# Reading a nanobody interface on a WYL domain protein

A tryptophan, the only one in its chain, sits on a helical surface among small hydrophobic and charged side chains. That surface belongs to our target, a WYL domain-containing protein from a Candidatus Woesearchaeota archaeon.

Target sequence: MIEDFIVQPQKMVLYCFSTEHLQKKDKVRFYYALKGRDGKTGIVKLAKIQHIGKGVLLVPYMYDEDVTQFFRVWNLNYKRQKVIVDEETDMVRKP

Starting nanobody: QVQLQESGGGLVQPGGSLTLSCAASGYDFEDYAMGWFRQAPGKENEGVAAIANINGLTTYADSVKGRFTISRDNAKDTVYLRMNSLKPEDTAIYYCASSLLFTRRRELYLYWGQGTQVTVSS

Numbering runs sequentially along each chain, not by an antibody scheme. The structures are computed, so every binding effect here is a prediction. Each step mutates the incumbent, the best nanobody so far.

## Step 1

We put tyrosines in place of Leu100 and Phe102 in CDR3. Leu100 rests on target Ala33 and Gly42; Phe102 grazes target Asp66, Gln69 and Val73. Should the pair raise or lower binding?

Result: Raise it greatly, the prediction says, and both mutations stay. Tyr100 keeps the leucine's partners, while Tyr102 settles against Gln69 and Val73. Fuller packing may help, but this step cannot divide the credit.

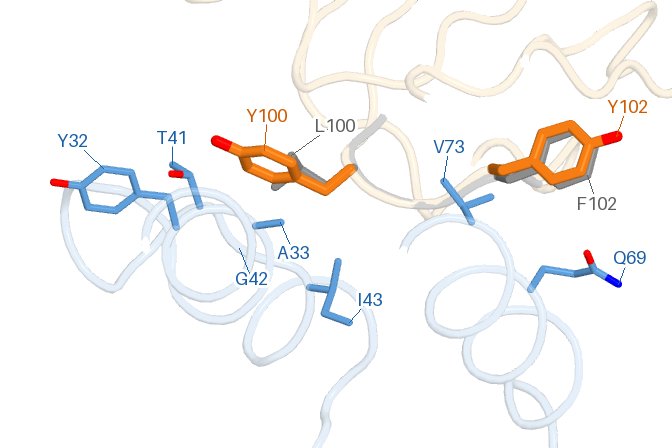
Tyrosines at 100 and 102 near target Ala33, Gly42, Gln69 and Val73, with old side chains gray, new ones orange and target residues blue. Throughout, dashed lines are the polar contacts of just the one model drawn; the text counts only contacts that most of the models share.

## Step 2

Ile54 in CDR2 lies against target Val73 and Trp74. Arginine in its place: good idea or bad?

Result: Good; predicted affinity rises, and Arg54 joins the incumbent. It keeps that packing and forms a salt bridge with target Asp26. Its long stem probably stands in for isoleucine while its tip reaches the acid.

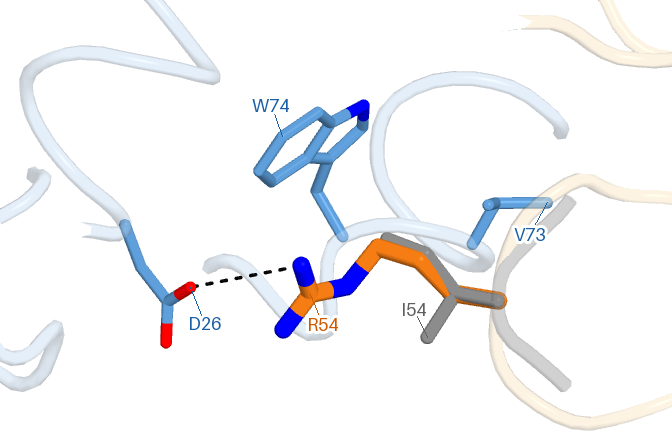
Arginine in place of Ile54, with target Asp26, Val73 and Trp74.

## Step 3

Tyr100 now covers target Ala33, Thr41 and Gly42. Can leucine in its place out-bind the incumbent?

Result: No, it is predicted to fall short. Leucine keeps Ala33 and Gly42 but misses Thr41. This reversal isolates a benefit of Tyr100, perhaps from its broader surface.

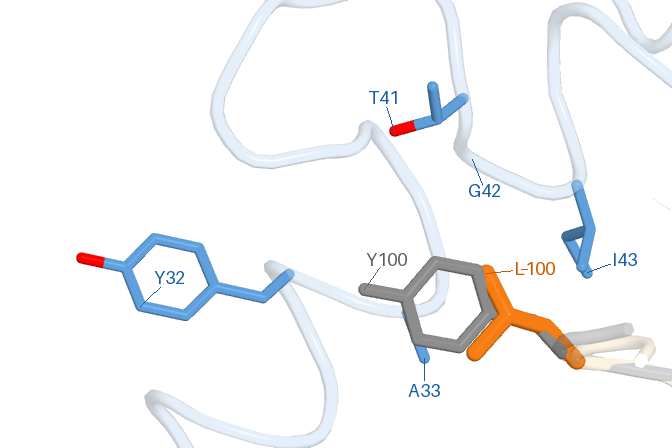
Leucine in place of Tyr100, with target Ala33, Thr41 and Gly42.

## Step 4

Arg105 in CDR3 hydrogen-bonds to the backbone of target Met62, leans on Tyr63 and forms a salt bridge with Asp66. Does histidine in its place strengthen binding?

Result: No, modelled binding weakens. His105 offers only a hydrogen bond to Asp66, and binder Asp28 loses its salt bridge with target Arg37. Shorter and mostly neutral, histidine seems unable to do all of arginine's jobs.

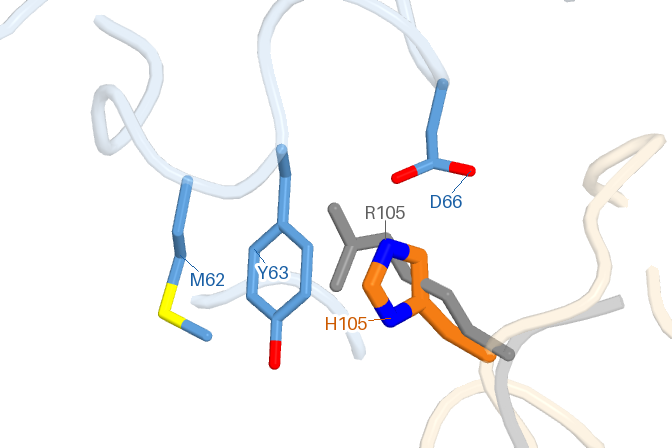
Histidine in place of Arg105, with target Met62, Tyr63 and Asp66.

## Step 5

In CDR3, Thr103 hydrogen-bonds to target Asp66, and Glu107 lies against target Tyr63. Would lysine in place of Thr103, with isoleucine in place of Glu107, raise or lower binding?

Result: Lower it sharply, by prediction. The variant cannot be placed reliably on the target, so we can neither read its contacts nor blame one mutation.

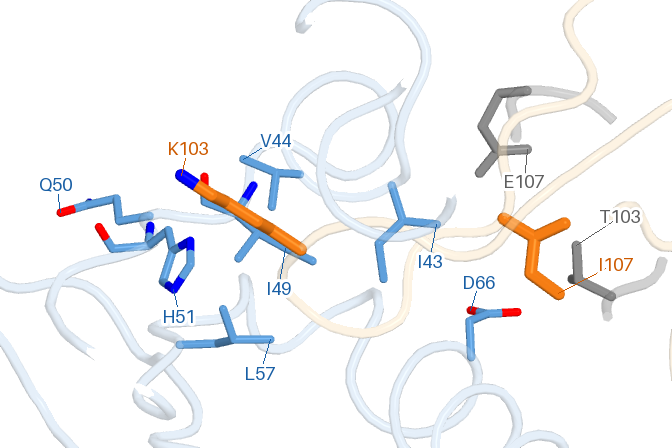
Lysine at 103 and isoleucine at 107, laid onto the earlier design's pose, with target residues including Ile43, Ile49 and Asp66.

## Step 6

Ala52 in CDR2 touches target Val73. Is tyrosine in its place a good idea?

Result: A bad one; predicted binding drops steeply. Tyr52 keeps Val73 and hydrogen-bonds to target Trp74, but binder Arg54 and Tyr102 lose Val73, and Tyr100 loses target Thr41. The ring probably crowds its neighbors.

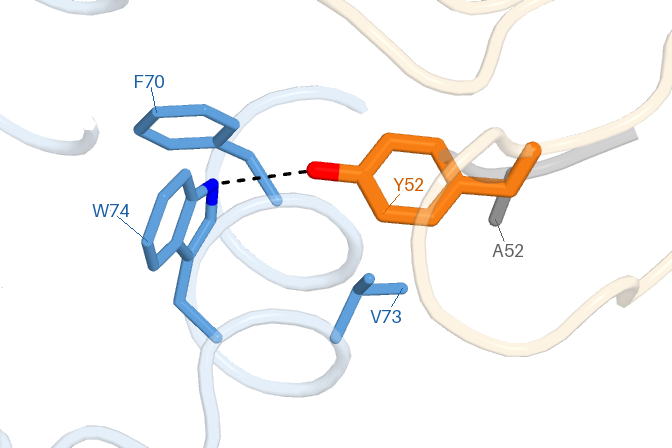
Tyrosine in place of Ala52, with target Phe70, Val73 and Trp74.

## Step 7

Return to Arg105 and its target partners Met62, Tyr63 and Asp66. Can tyrosine in its place beat the incumbent?

Result: No, it falls far short in the prediction. The ring packs against Tyr63 and Asp66, but the salt bridge and backbone hydrogen bond vanish, and binder Glu107 leaves Tyr63. Packing apparently cannot replace those polar bonds.

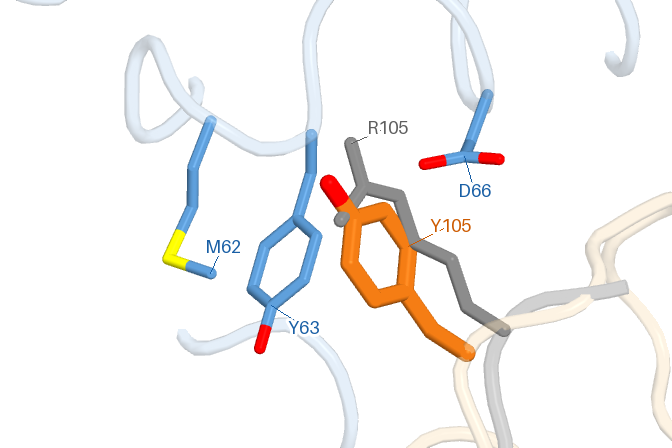
Tyrosine in place of Arg105, with target Met62, Tyr63 and Asp66.

## Step 8

Tyr102 rests on target Val73, while Leu108, also in CDR3, nestles among target Leu46, Ala47, Tyr63 and Asp66. Does histidine in place of Tyr102, with tyrosine in place of Leu108, tighten binding?

Result: No, computed binding weakens. His102 only brushes Gln69 and Val73. Tyr108 keeps the leucine's partners and hydrogen-bonds to Asp66, while binder Thr103 loses its own bond there. The new bond may merely displace the old, though either mutation could be responsible.

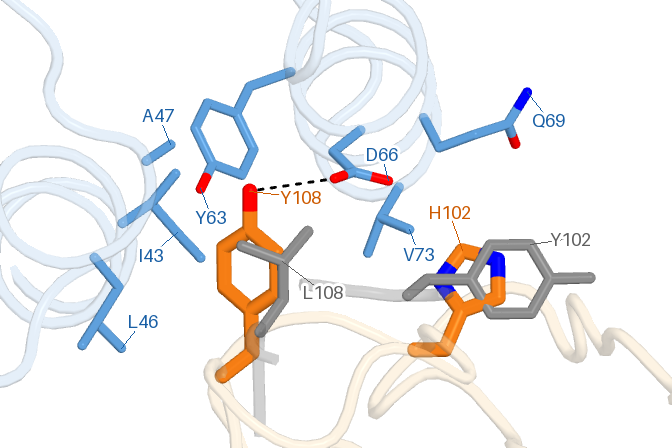
Histidine at 102 and tyrosine at 108, with target Leu46, Ala47, Tyr63, Asp66, Gln69 and Val73.

## Step 9

Take Leu108 alone, amid target Leu46, Ala47, Tyr63 and Asp66. Would isoleucine in its place raise or lower binding?

Result: Lower it, and the expected loss is large. Ile108 misses Asp66, and binder Asp28, Tyr100 and Glu107 also shed contacts. Branching nearer the backbone may unsettle the loop's fit.

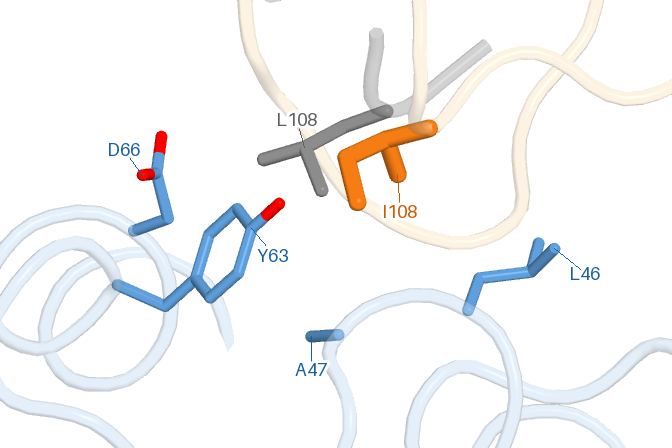
Isoleucine in place of Leu108, with target Leu46, Ala47, Tyr63 and Asp66.

## Step 10

Asn55 in CDR2 skims target Arg72 and Val73. Phenylalanine in its place: good idea or bad?

Result: Neither, really. Predicted binding holds about steady, and the incumbent stays. Phe55 gains packing on Val73, but binder Ala52 loses it, and Tyr100 leaves target Thr41 and Gly42. The changes may cancel.

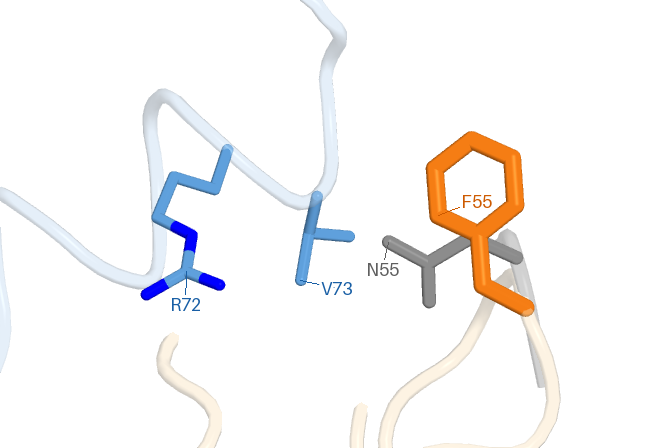
Phenylalanine in place of Asn55, with target Arg72 and Val73.

## Step 11

Tyr102 still lies on target Val73. Can arginine in its place out-bind the incumbent?

Result: No, it is predicted to trail far behind. Arg102 scarcely reaches target Asp66 and Gln69 and forms no salt bridge. Having an acid nearby apparently does not repay the lost ring.

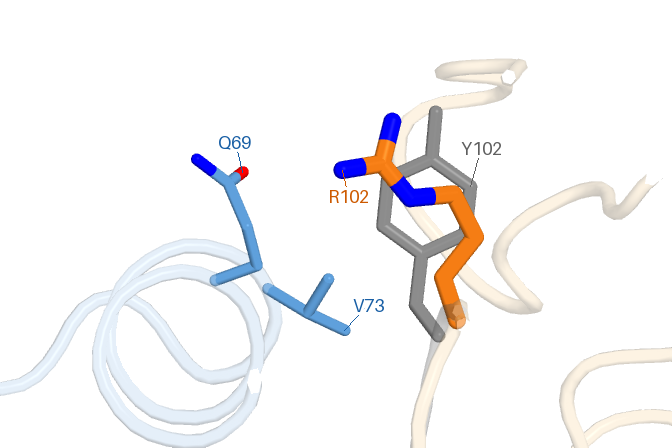
Arginine in place of Tyr102, with target Gln69 and Val73.

## Step 12

Thr103 hydrogen-bonds to target Asp66. Does histidine in its place bring stronger binding?

Result: No, modelled binding weakens greatly. His103 keeps the bond and adds packing on Asp66, but binder Glu107 loses target Tyr63 and Leu108 loses target Ala47. Binder Arg54 also nears the like-charged target Arg29. The larger side chain may shift the whole interface.

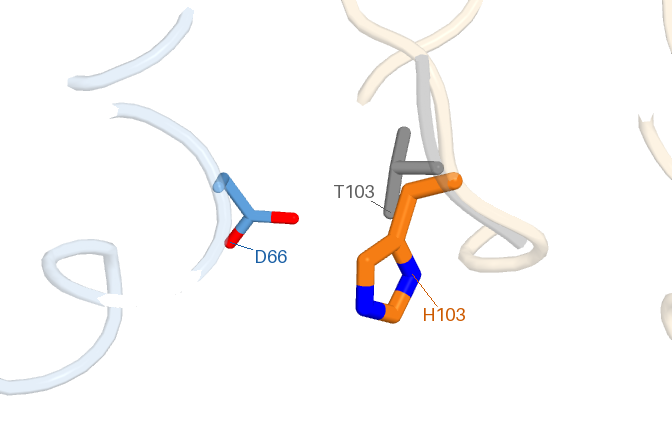
Histidine in place of Thr103, with target Asp66.

## Step 13

Would lysine in place of Tyr102, the ring on target Val73, raise or lower binding?

Result: Lower it, most likely, in this prediction. Like arginine, lysine only grazes target Asp66 and Gln69, and binder Ala52 also loses Val73. A flexible charged chain seems to pack poorly here.

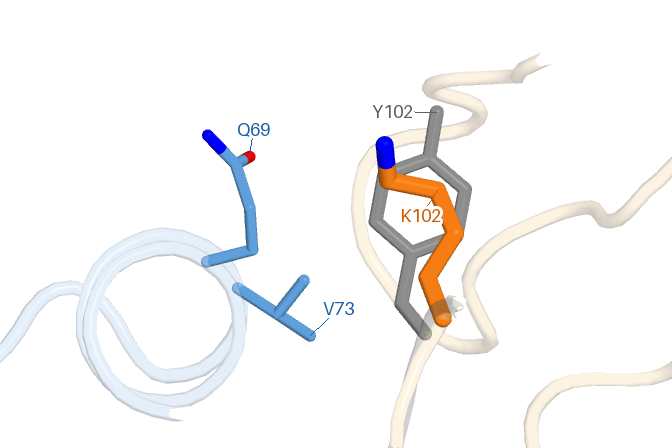
Lysine in place of Tyr102, with target Gln69 and Val73.

## Step 14

Asn55 skims target Arg72 and Val73, while Arg105 engages target Met62, Tyr63 and Asp66. Valine in place of Asn55, with phenylalanine in place of Arg105: good idea or bad?

Result: Bad; predicted affinity falls heavily. Val55 hardly meets Val73, and Phe105 packs against arginine's partners without its polar bonds. That echoes step 7, although valine may share the blame.

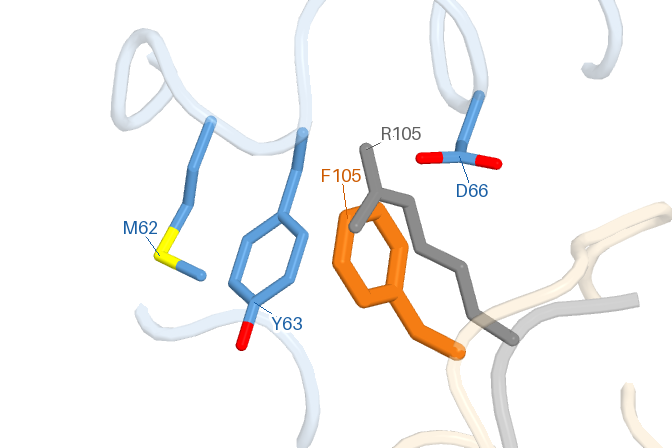
Phenylalanine in place of Arg105, with target Met62, Tyr63 and Asp66.

## Step 15

Asn53 in CDR2 makes only glancing contact with target Val73 and Trp74. Can proline in its place outdo the incumbent?

Result: Yes, by prediction it can, and we keep it. Pro53 packs against Val73, and binder Arg54 gains a hydrogen bond to that residue's backbone. Binder Ala52 leaves Val73, while Tyr100 trades target Thr41 and Gly42 for Tyr32. Proline may hold the loop in a favorable shape.

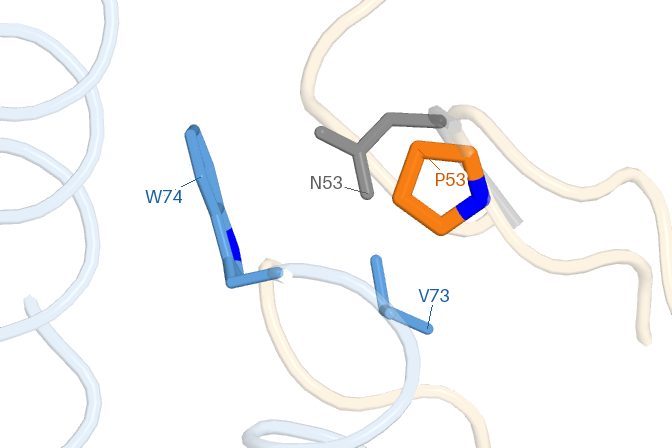
Proline in place of Asn53, with target Val73 and Trp74.

## Step 16

In this incumbent, Tyr102 leans on target Gln69. Does lysine in its place now improve binding?

Result: No, computed binding weakens. Lys102 again makes little contact with target Asp66 or Gln69, suggesting that the ring matters in both settings.

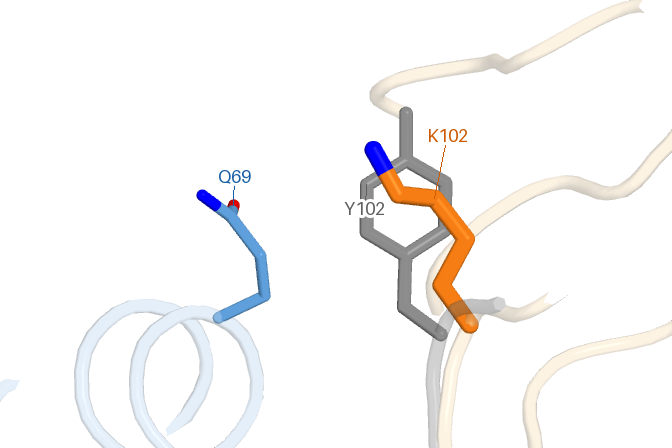
Lysine in place of Tyr102, with target Gln69.

## Step 17

Tyr109 in CDR3 has no lasting contact with the target. Would asparagine in its place raise or lower binding?

Result: Lower it, according to the prediction. Asn109 just brushes target Leu46, and the contacts do not explain the loss.

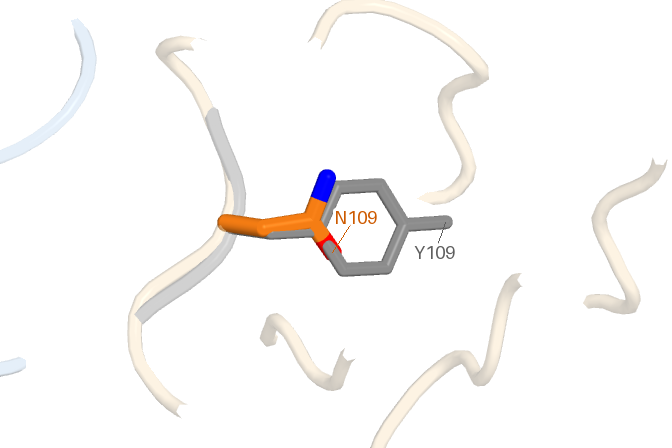
Asparagine in place of Tyr109, with no target residue close enough to draw.

## Step 18

Pro53 touches target Val73, and Tyr100 covers target Tyr32 and Ala33. Is tryptophan in place of Pro53, with leucine in place of Tyr100, a good idea?

Result: No, predicted binding drops sharply. Trp53 reaches target Val73 and Trp74, and Leu100 meets target Ala33, Gly42 and Ile43, but binder Arg54 loses its backbone hydrogen bond. Step 3 implicates the leucine; losing proline may add to the cost.

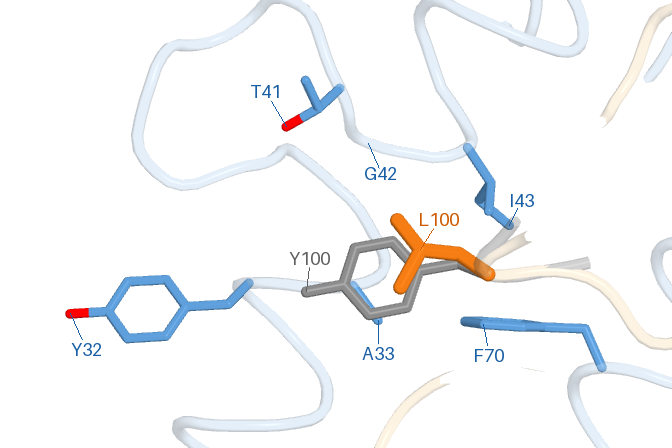
Leucine in place of Tyr100, with target Tyr32, Ala33, Gly42 and Ile43.

## What does this target want?

The best design comes from step 15 and carries Pro53, Arg54, Tyr100 and Tyr102. It is predicted to bind far better than the start, with a confidently modelled interface.

Final nanobody: QVQLQESGGGLVQPGGSLTLSCAASGYDFEDYAMGWFRQAPGKENEGVAAIAPRNGLTTYADSVKGRFTISRDNAKDTVYLRMNSLKPEDTAIYYCASSYLYTRRRELYLYWGQGTQVTVSS

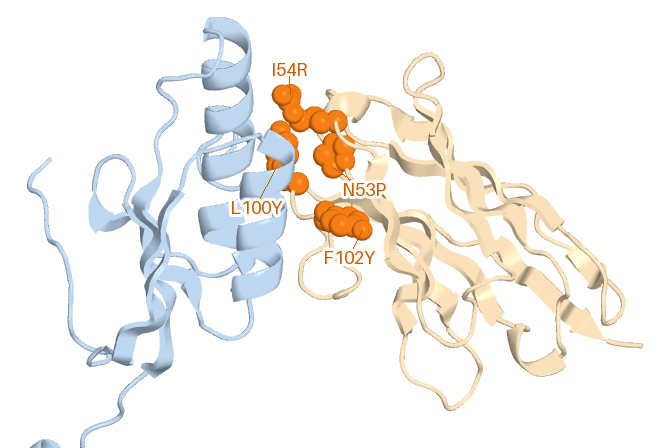
The final complex, with the target pale blue, the binder pale orange and side chains that differ from the start as orange spheres.

Around target Tyr63 and Asp66, the predictions favor a precise fit from CDR3: a small hydrogen-bonding threonine at 103, arginine's charge and reach at 105, and leucine's shape at 108. They favor tyrosine rings at 100, over target Tyr32 and Ala33, and at 102, against target Gln69. Beside target Val73 and Trp74, they favor a small residue at 52, proline at 53 and an arginine at 54 that reaches target Asp26.

Other contacts were never tested singly. Binder Asp28, Glu30 and Asp31 pair with target Arg37 or Arg29, Leu101 packs against target Ile43 and Phe70, and Glu107 hydrogen-bonds to target Tyr63.

The predictions discourage bulk at 52 or 103, long positive side chains at 102, rings at 105, isoleucine at 108 and asparagine at 109. Above all, they favor mutations that add a contact without costing the neighbors theirs.